The target was a DUF427 domain-containing protein, and the binder was a nanobody (VHH). The site centred on a stretch of target strands and the short loop joining them, where aromatic side chains lay among charged ones, with neighbouring loops forming the rim.

Target sequence: MLDPRTFPRPPALQQIKKTILIKFPGPNGQTIASTDRAYWVLETYHPPTYYLPPASIKLNLTSTPRRTFCEWKGVANYFTFNTPSGEAVDSRAWTYNEPTPAFADIKGYVSFYADPRWECYVDGELVEPQPGDFYGGWMTSDIVRKSVKGAPGTRGW

Starting nanobody sequence: EVQLLESGGGEVQPGGSLRLSCAASGFTFSSYAMSWYRQAPGKQREWVSTINIAGYTYYAESVKGRFTISRDNAKNTLYLQMSSLRAEDTAVYYCARYNGGKYDLDDLSYAVWGQGTLVTVKP

This is the structural model for those sequences.
């Protein structure tokens, strides 16, 4: 069991051997990304956030003007892309183009929210999104659920 | 109570320089990332620059190479050195403290703000 209460702050960055697959729904759904060379970031009160090599991304990602700031990793830039049905997806994937030195290994790597419009798998397990719509952690069955930030009343954790 | 007090604004000719200061009190200054924002007349407040607790700096594209953010943790003071100033830089400049974690740079509800200092670049 992974307990996000025990994750470090400042966050840890680790390369992992888990198989990561992101695809559009259905058995013949188009692959968005597939890799066993991802990193994850472990931070207190968050499920792991997964960062995938840019070479593993099989969609055209277009930059948007949206930016967020992480005090540890720096400024994140966001992407838009289209679903197979032509729906535009805005700001549901991000990257750090100029990360801090501690996170240099994920420069240009891409992370995705879990979202009903696509499926995210870790070692074949379908991911659930972290509660709330702002943080991009991926919930898997090995995570202590009550230790995860995002529900109402947890903003100050 | 947390207080942020900006100073150093004024009038300057195009191409000129100004140094803004932000005096901080009521919190452990060295433990927080700090930012400058600005608001031109009739416009939304926009992000200018951030310095984190380890001293790494980030800049909006419009100010890269012209502005330098810095901090003096012994004096609890944040600075913005502005050079090669342009008419577009005319704005009220605000010091902001981040409360930690991840936040949208354009969502102003996540920061604690100072009162602002006016910078006017004359034509």
């Amino acid at each position: 069991m992974l307990d996000p209460r025990t994750f470090p702050r400042p966050p840890a960055l680790q390369q992992i051997k888990k198989t990561i697959l992101i695809k559009f729904p259905g058995p013949n759904g188009q692959t968005i990304a597939s890799t066993d060379r991802a990193y994850w970031v472990l931070e207190t009160y968050h499920p792991p956030t997964y960062y995938l090599p840019p070479a593993s991304i099989k969609l055209n990602l277009t930059s948007t003007p949206r930016r967020t700031f992480c005090e540890w990793k720096g400024v994140a830039n966001y992407f838009t892309f289209n679903t197979p049905s032509g729906e535009a997806v805005d700001s549901r994937a991000w990257t750090y183009n100029e990360p801090t030195p501690a996170f240099a290994d994920i420069k240009g790597y891409v992370s995705f929210y879990a979202d009903p419009r696509w499926e995210c798998y870790v070692d074949g397990e379908l991911v659930e999104p972290q509660p709330g719509d702002f943080y991009g952690g991926w919930m898997t069955s090995d995570i202590v659920r009550k230790s995860v930030k995002g529900a109402p009343g947890t903003r100050g954790w | 109570e947390v207080q942020l007090l900006e100073s150093g604004g004024g009038e300057v000719q195009p191409g000129g320089s100004l140094r803004l200061s932000c005096a901080a009190s009521g919190f452990t200054f060295s433990s927080y990332a700090m930012s400058w924002y600005r608001q031109a007349p009739g416009k939304q407040r926009e992000w200018v620059s951030t310095i984190n607790i380890a001293g790494y700096t980030y800049y909006a594209e419009s100010v890269k190479g012209r502005f330098t953010i810095s901090r003096d943790n012994a004096k609890n003071t944040l600075y913005l050195q502005m050079s090669s100033l342009r008419a577009e830089d005319t704005a009220v400049y605000y010091c902001a403290r981040y409360n930690g974690g991840k936040y949208d740079l354009d969502d102003l509800s996540y920061a604690v703000w100072g009162q602002g200092t006016l910078v006017t670049v004359k034509p």

All structures and binding outcomes described here were computed predictions, and none was measured at the bench. Residues are numbered sequentially along each chain, not by an antibody scheme.

In the starting model, the binder's CDR3 ran alongside a target strand, with Y103 and L105 making backbone hydrogen bonds to target F69 and R67, respectively. Binder A33, T50, Y58, Y103 and L105 surrounded target F69. Salt bridges joined binder K64 to target E98, binder D104 to target R66, and binder D106 to target R67. Each design below added a single substitution to the running best and was compared with it.

The first design carried N52S in CDR2, where the asparagine had only grazed target F69, E71 and T100. Predicted binding was greatly improved, and this became the running best. The serine rested against target F69, and neighbouring binder I53 gained contact with target E71. Hydrogen bonds from binder G101 to target E71 and from binder K102 to target Y78 were lost. The smaller side chain probably relieved crowding and let CDR2 settle more comfortably against the target.

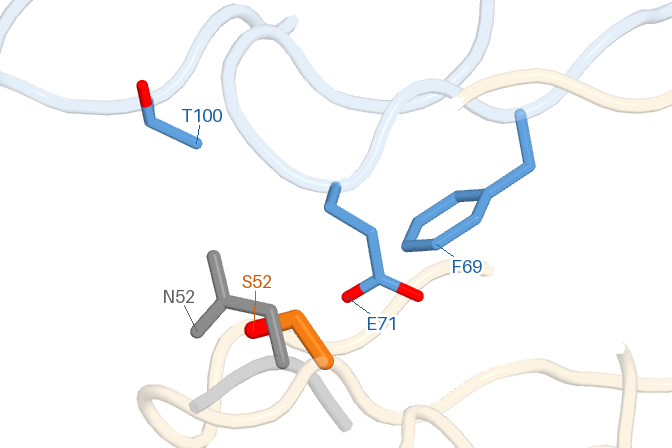
N52S beside target F69, E71 and T100, with the old side chain in gray, the new one in orange and target residues in blue. Only one of the repeated predictions is pictured each time, with dashes for its possible hydrogen bonds; a bond that most other predictions lack is treated as absent in the text.

Y58F removed the hydroxyl from a CDR2 ring that lay against target F69, G74 and V75. This improved predicted binding, and the substitution was carried forward with N52S. Phenylalanine touched the same residues, so the contacts alone did not explain the gain. One possibility was that the hydroxyl had been partly shielded from water on this nonpolar patch without a hydrogen bond to compensate.

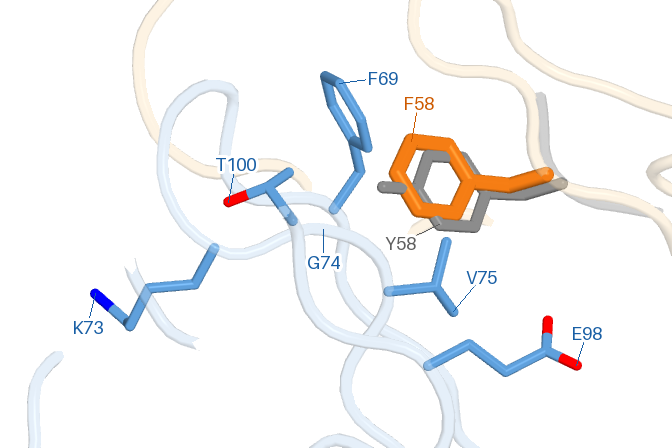
Y58F with target F69, G74, V75 and nearby residues.

S52Y placed an aromatic ring where the CDR2 serine of the running best lightly brushed target F69 and E71. Predicted binding was sharply reduced, and serine stayed. The nanobody could no longer be placed reliably on the target, so no new contacts could be assigned. Tyrosine was presumably too bulky for a space in which serine had already outperformed asparagine.

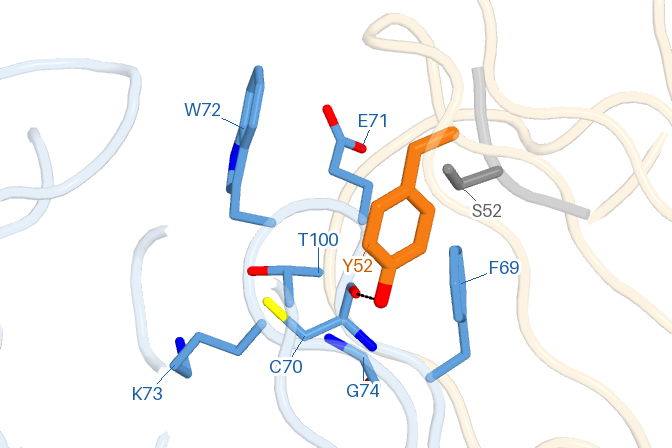
S52Y with target F69, E71, W72 and their neighbours.

In CDR3, D106E lengthened an aspartate that formed a salt bridge with target R67 and hydrogen-bonded to its backbone. The design left predicted binding essentially unchanged and was not kept. Glutamate preserved the salt bridge and touched target R66, but lacked the hydrogen bond to the backbone, while binder K102 lost contact with target F134. Either acid seemed adequate beside these arginines.

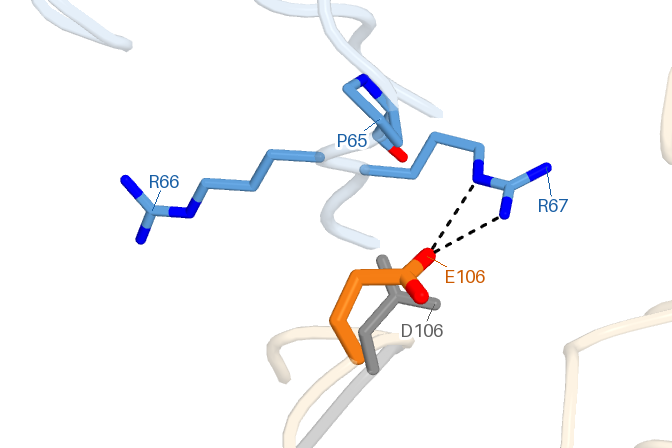
D106E alongside target P65, R66 and R67.

L105W enlarged the CDR3 leucine that paired with the backbone of target R67 and nestled among R67, T68, F69 and V75. The result was a large reduction in predicted binding, so the running best retained leucine. No trustworthy arrangement of the complex emerged. Although tryptophan is also hydrophobic, its broad, rigid ring system probably could not fit here without pushing the paired backbones apart.

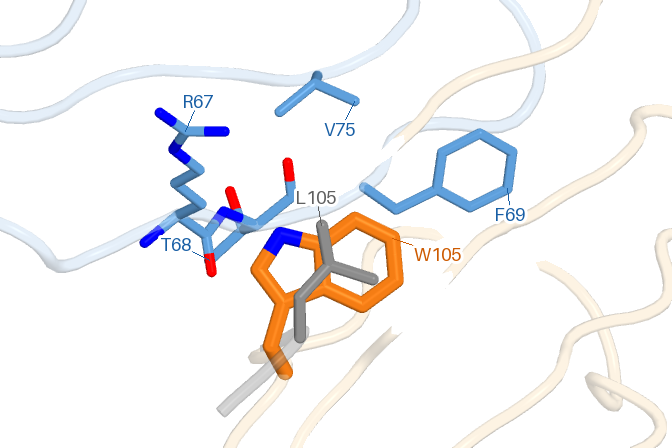
L105W with target R67, T68, F69 and V75.

Another design, S52K, put lysine in place of the CDR2 serine that made glancing contact with target F69 and E71. Predicted binding was greatly reduced, and the substitution was dropped. The modelled placement was too uncertain to show what lysine touched. A positive charge might in principle have paired with target E71, but asparagine, tyrosine and lysine had all fared worse than serine, which pointed to size as the main constraint.

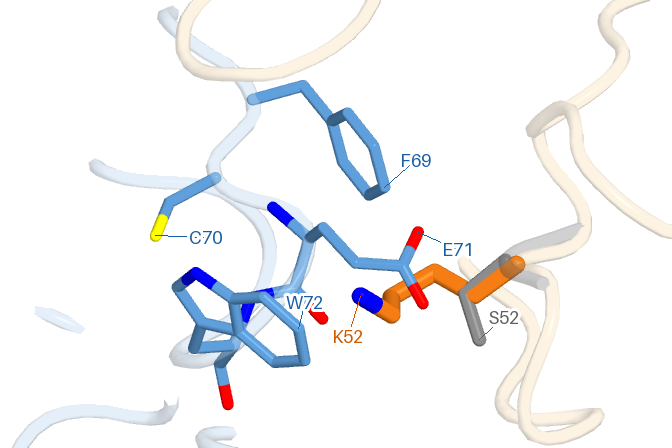
S52K laid onto the earlier design's pose, with target F69, C70, E71 and W72.

G101L added a side chain to a CDR3 glycine that had only skimmed target F69, C70 and E71. Predicted binding improved, and G101L joined N52S and Y58F in the running best. Leucine lay against target E71 and W72, and its backbone hydrogen-bonded to that of E71. Next door, binder K102 left target F134 and gained a salt bridge with target E43, though it also came near the like charge of target K73. The gain plausibly came from covering the target's loop and extending the backbone pairing, although the shift of K102 may also have contributed.

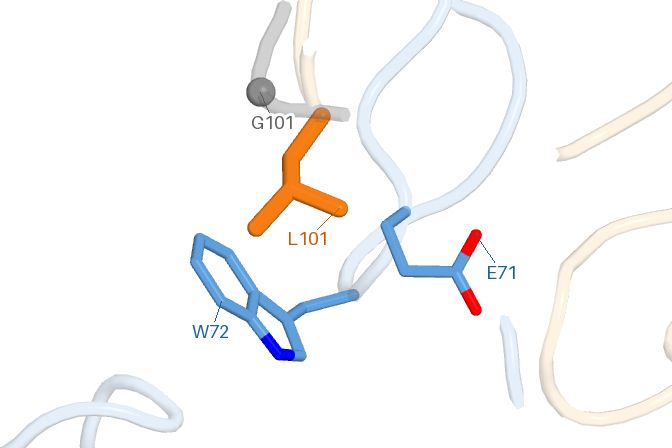
G101L next to target E71 and W72.

K102Q removed the charge from that CDR3 lysine, which touched target C70 and W72 as well as bridging to E43 and lying near K73. There was no clear change in predicted binding, and lysine was retained. Glutamine hydrogen-bonded to target E43 and still touched C70, but no longer W72. Losing an attraction and a repulsion together may have left the balance about even.

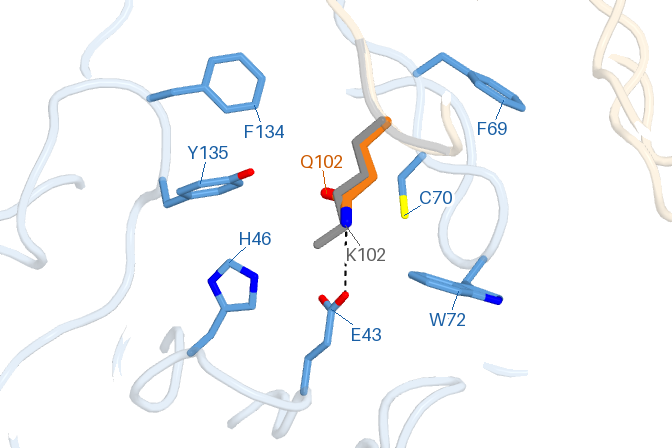
K102Q amid target residues including E43, C70 and W72.

The design with I53R altered a CDR2 isoleucine that leaned on target E71 and hydrogen-bonded to it through the binder backbone. Predicted binding stayed about the same, as did the running best. Arginine kept both interactions and added a salt bridge with E71. Surface ion pairs often yield little because both partners must give up contact with water, which could explain why this one brought no evident benefit.

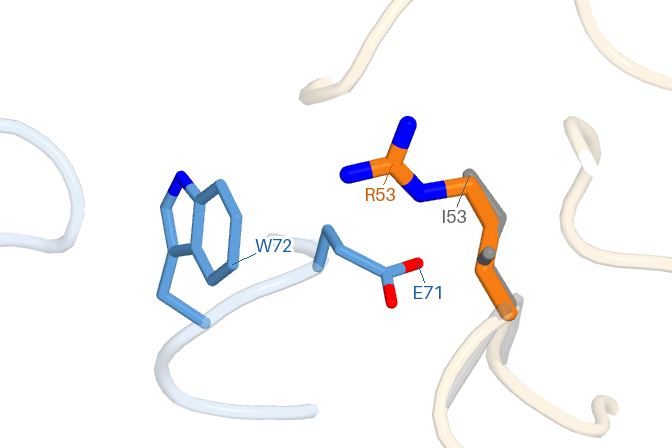
I53R with target E71 and W72.

L101R exchanged the CDR3 leucine, which contacted target E71 and W72 and paired with the E71 backbone, for a long, charged residue. With predicted binding effectively unchanged, leucine remained. Arginine reproduced the same contacts and formed no salt bridge with E71. Its hydrocarbon stem probably stood in for leucine against the loop.

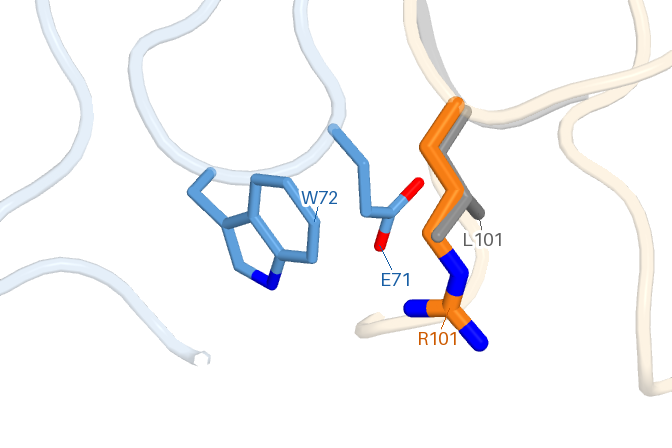
L101R beside target E71 and W72.

At the same position, L101I moved the branch point of the side chain lying on target E71 and W72 closer to the backbone. This made no appreciable difference to predicted binding and was not adopted. Isoleucine maintained those contacts and the backbone hydrogen bond to E71. Since leucine, arginine and isoleucine performed alike, having a sizeable side chain here appeared to matter more than its exact shape or charge.

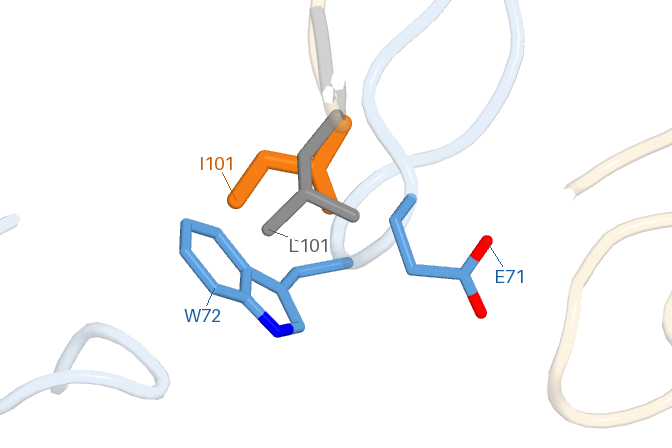
L101I shown with target E71 and W72.

K102Y put an aromatic residue in place of the CDR3 lysine that paired with target E43, touched C70 and W72, and sat close to K73. Predicted binding was about level with the running best, which stood. Tyrosine gave up the charge interactions and the W72 contact, settling against target T68, C70 and Y135. The position seemed to offer alternative sets of contacts of similar worth.

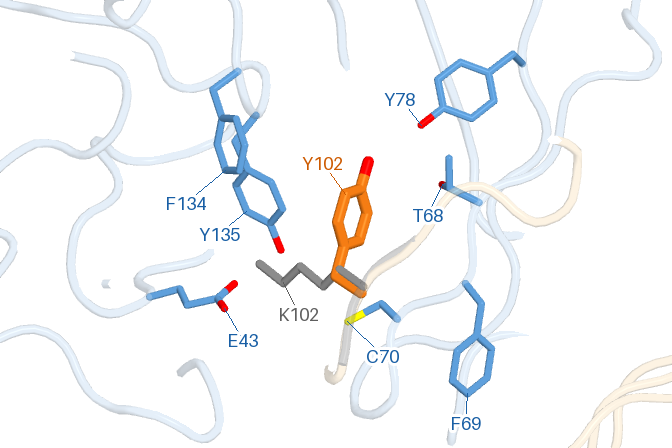
K102Y among target E43, T68, C70, Y135 and surrounding residues.

Further along CDR3, Y110E replaced a tyrosine that only just reached target R155. Predicted binding was largely unchanged, and the substitution was not carried forward. Despite its complementary charge, glutamate made no persistent contact with R155 or any other target residue. This position was probably too peripheral to contribute much with either side chain.

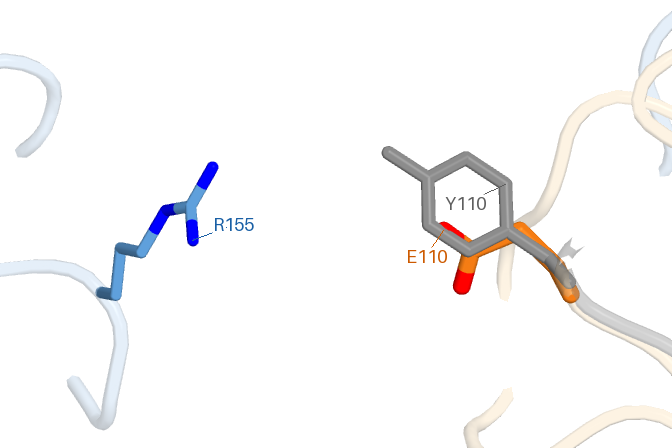
Y110E and target R155.

D104Q neutralised a CDR3 aspartate that formed a salt bridge with target R66 and touched T68. The design showed no real change in predicted binding, and aspartate stayed. Glutamine kept the T68 contact, but the salt bridge disappeared, as did the hydrogen bond from binder D106 to the backbone of target R67. These polar interactions apparently added little net stability, perhaps because water could readily replace them.

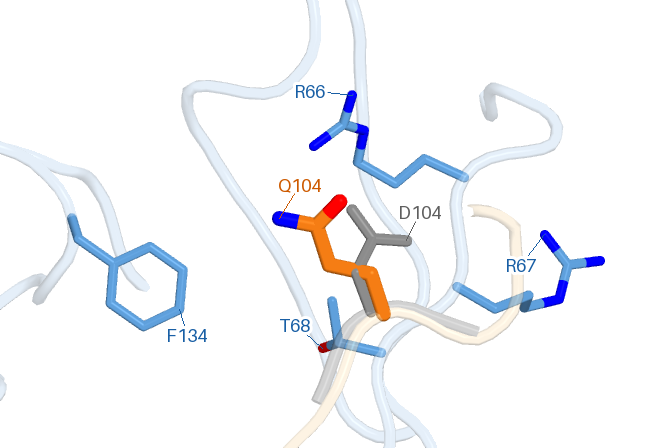
D104Q with target R66, R67, T68 and F134.

In CDR2, A54N gave a polar side chain to a position whose backbone hydrogen-bonded to target E71. Predicted binding remained much as before, so the running best kept alanine. Asparagine preserved the backbone interaction and added its own hydrogen bond to E71. As with I53R, a further polar partner for this glutamate seemed to offer little that water did not.

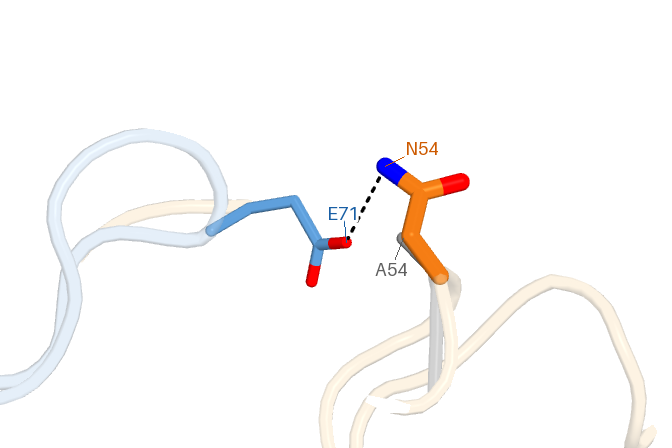
A54N next to target E71.

L105Q introduced a polar side chain of roughly similar size where the CDR3 leucine sat among target R67, T68, F69 and V75. It reduced predicted binding and was not retained. Glutamine held the backbone pairing with target R67 and still touched R67 and F69, but lost T68 and V75, and binder framework residue W47 also lost contact with target R67. Together with the larger loss from tryptophan, this suggested that the position needed both nonpolar character and moderate size.

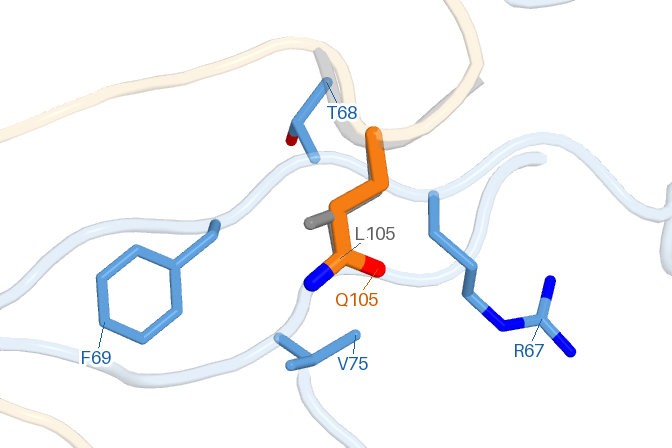
L105Q beside target R67, T68, F69 and V75.

The best design overall combined N52S, Y58F and G101L. Its predicted binding was greatly improved over the start, and its interface was modelled with confidence.

Final nanobody sequence: EVQLLESGGGEVQPGGSLRLSCAASGFTFSSYAMSWYRQAPGKQREWVSTISIAGYTFYAESVKGRFTISRDNAKNTLYLQMSSLRAEDTAVYYCARYNGLKYDLDDLSYAVWGQGTLVTVKP

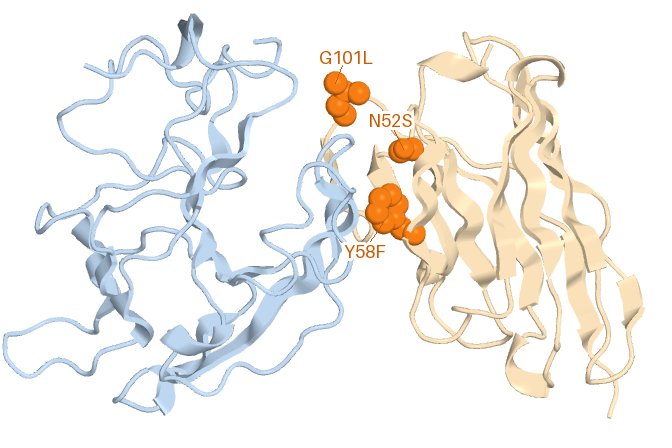
The whole final complex, with the target in pale blue, the binder in pale orange and the side chains that differ from the start as orange spheres.

Against this target, the predictions favoured a close, largely nonpolar fit around target F69 and V75, supported by backbone hydrogen bonds from binder positions 101, 103 and 105 to target E71, F69 and R67. On the binder, they preferred a small serine at 52, phenylalanine over tyrosine at 58, and leucine at 105. Position 101 did best with a side chain able to cover target E71 and W72, with leucine, isoleucine and arginine serving about equally. Binder A33, W47, T50, Y56 and Y103 also lined the interface, but were never varied.

The substitutions to avoid, according to the predictions, were long or bulky residues at binder position 52 and either an oversized or a polar residue at 105. Binder positions 53, 54, 102, 104, 106 and 110 tolerated the alternatives tried, and adding or removing salt bridges and hydrogen bonds among them mattered less to predicted binding than the fit at the centre of the site.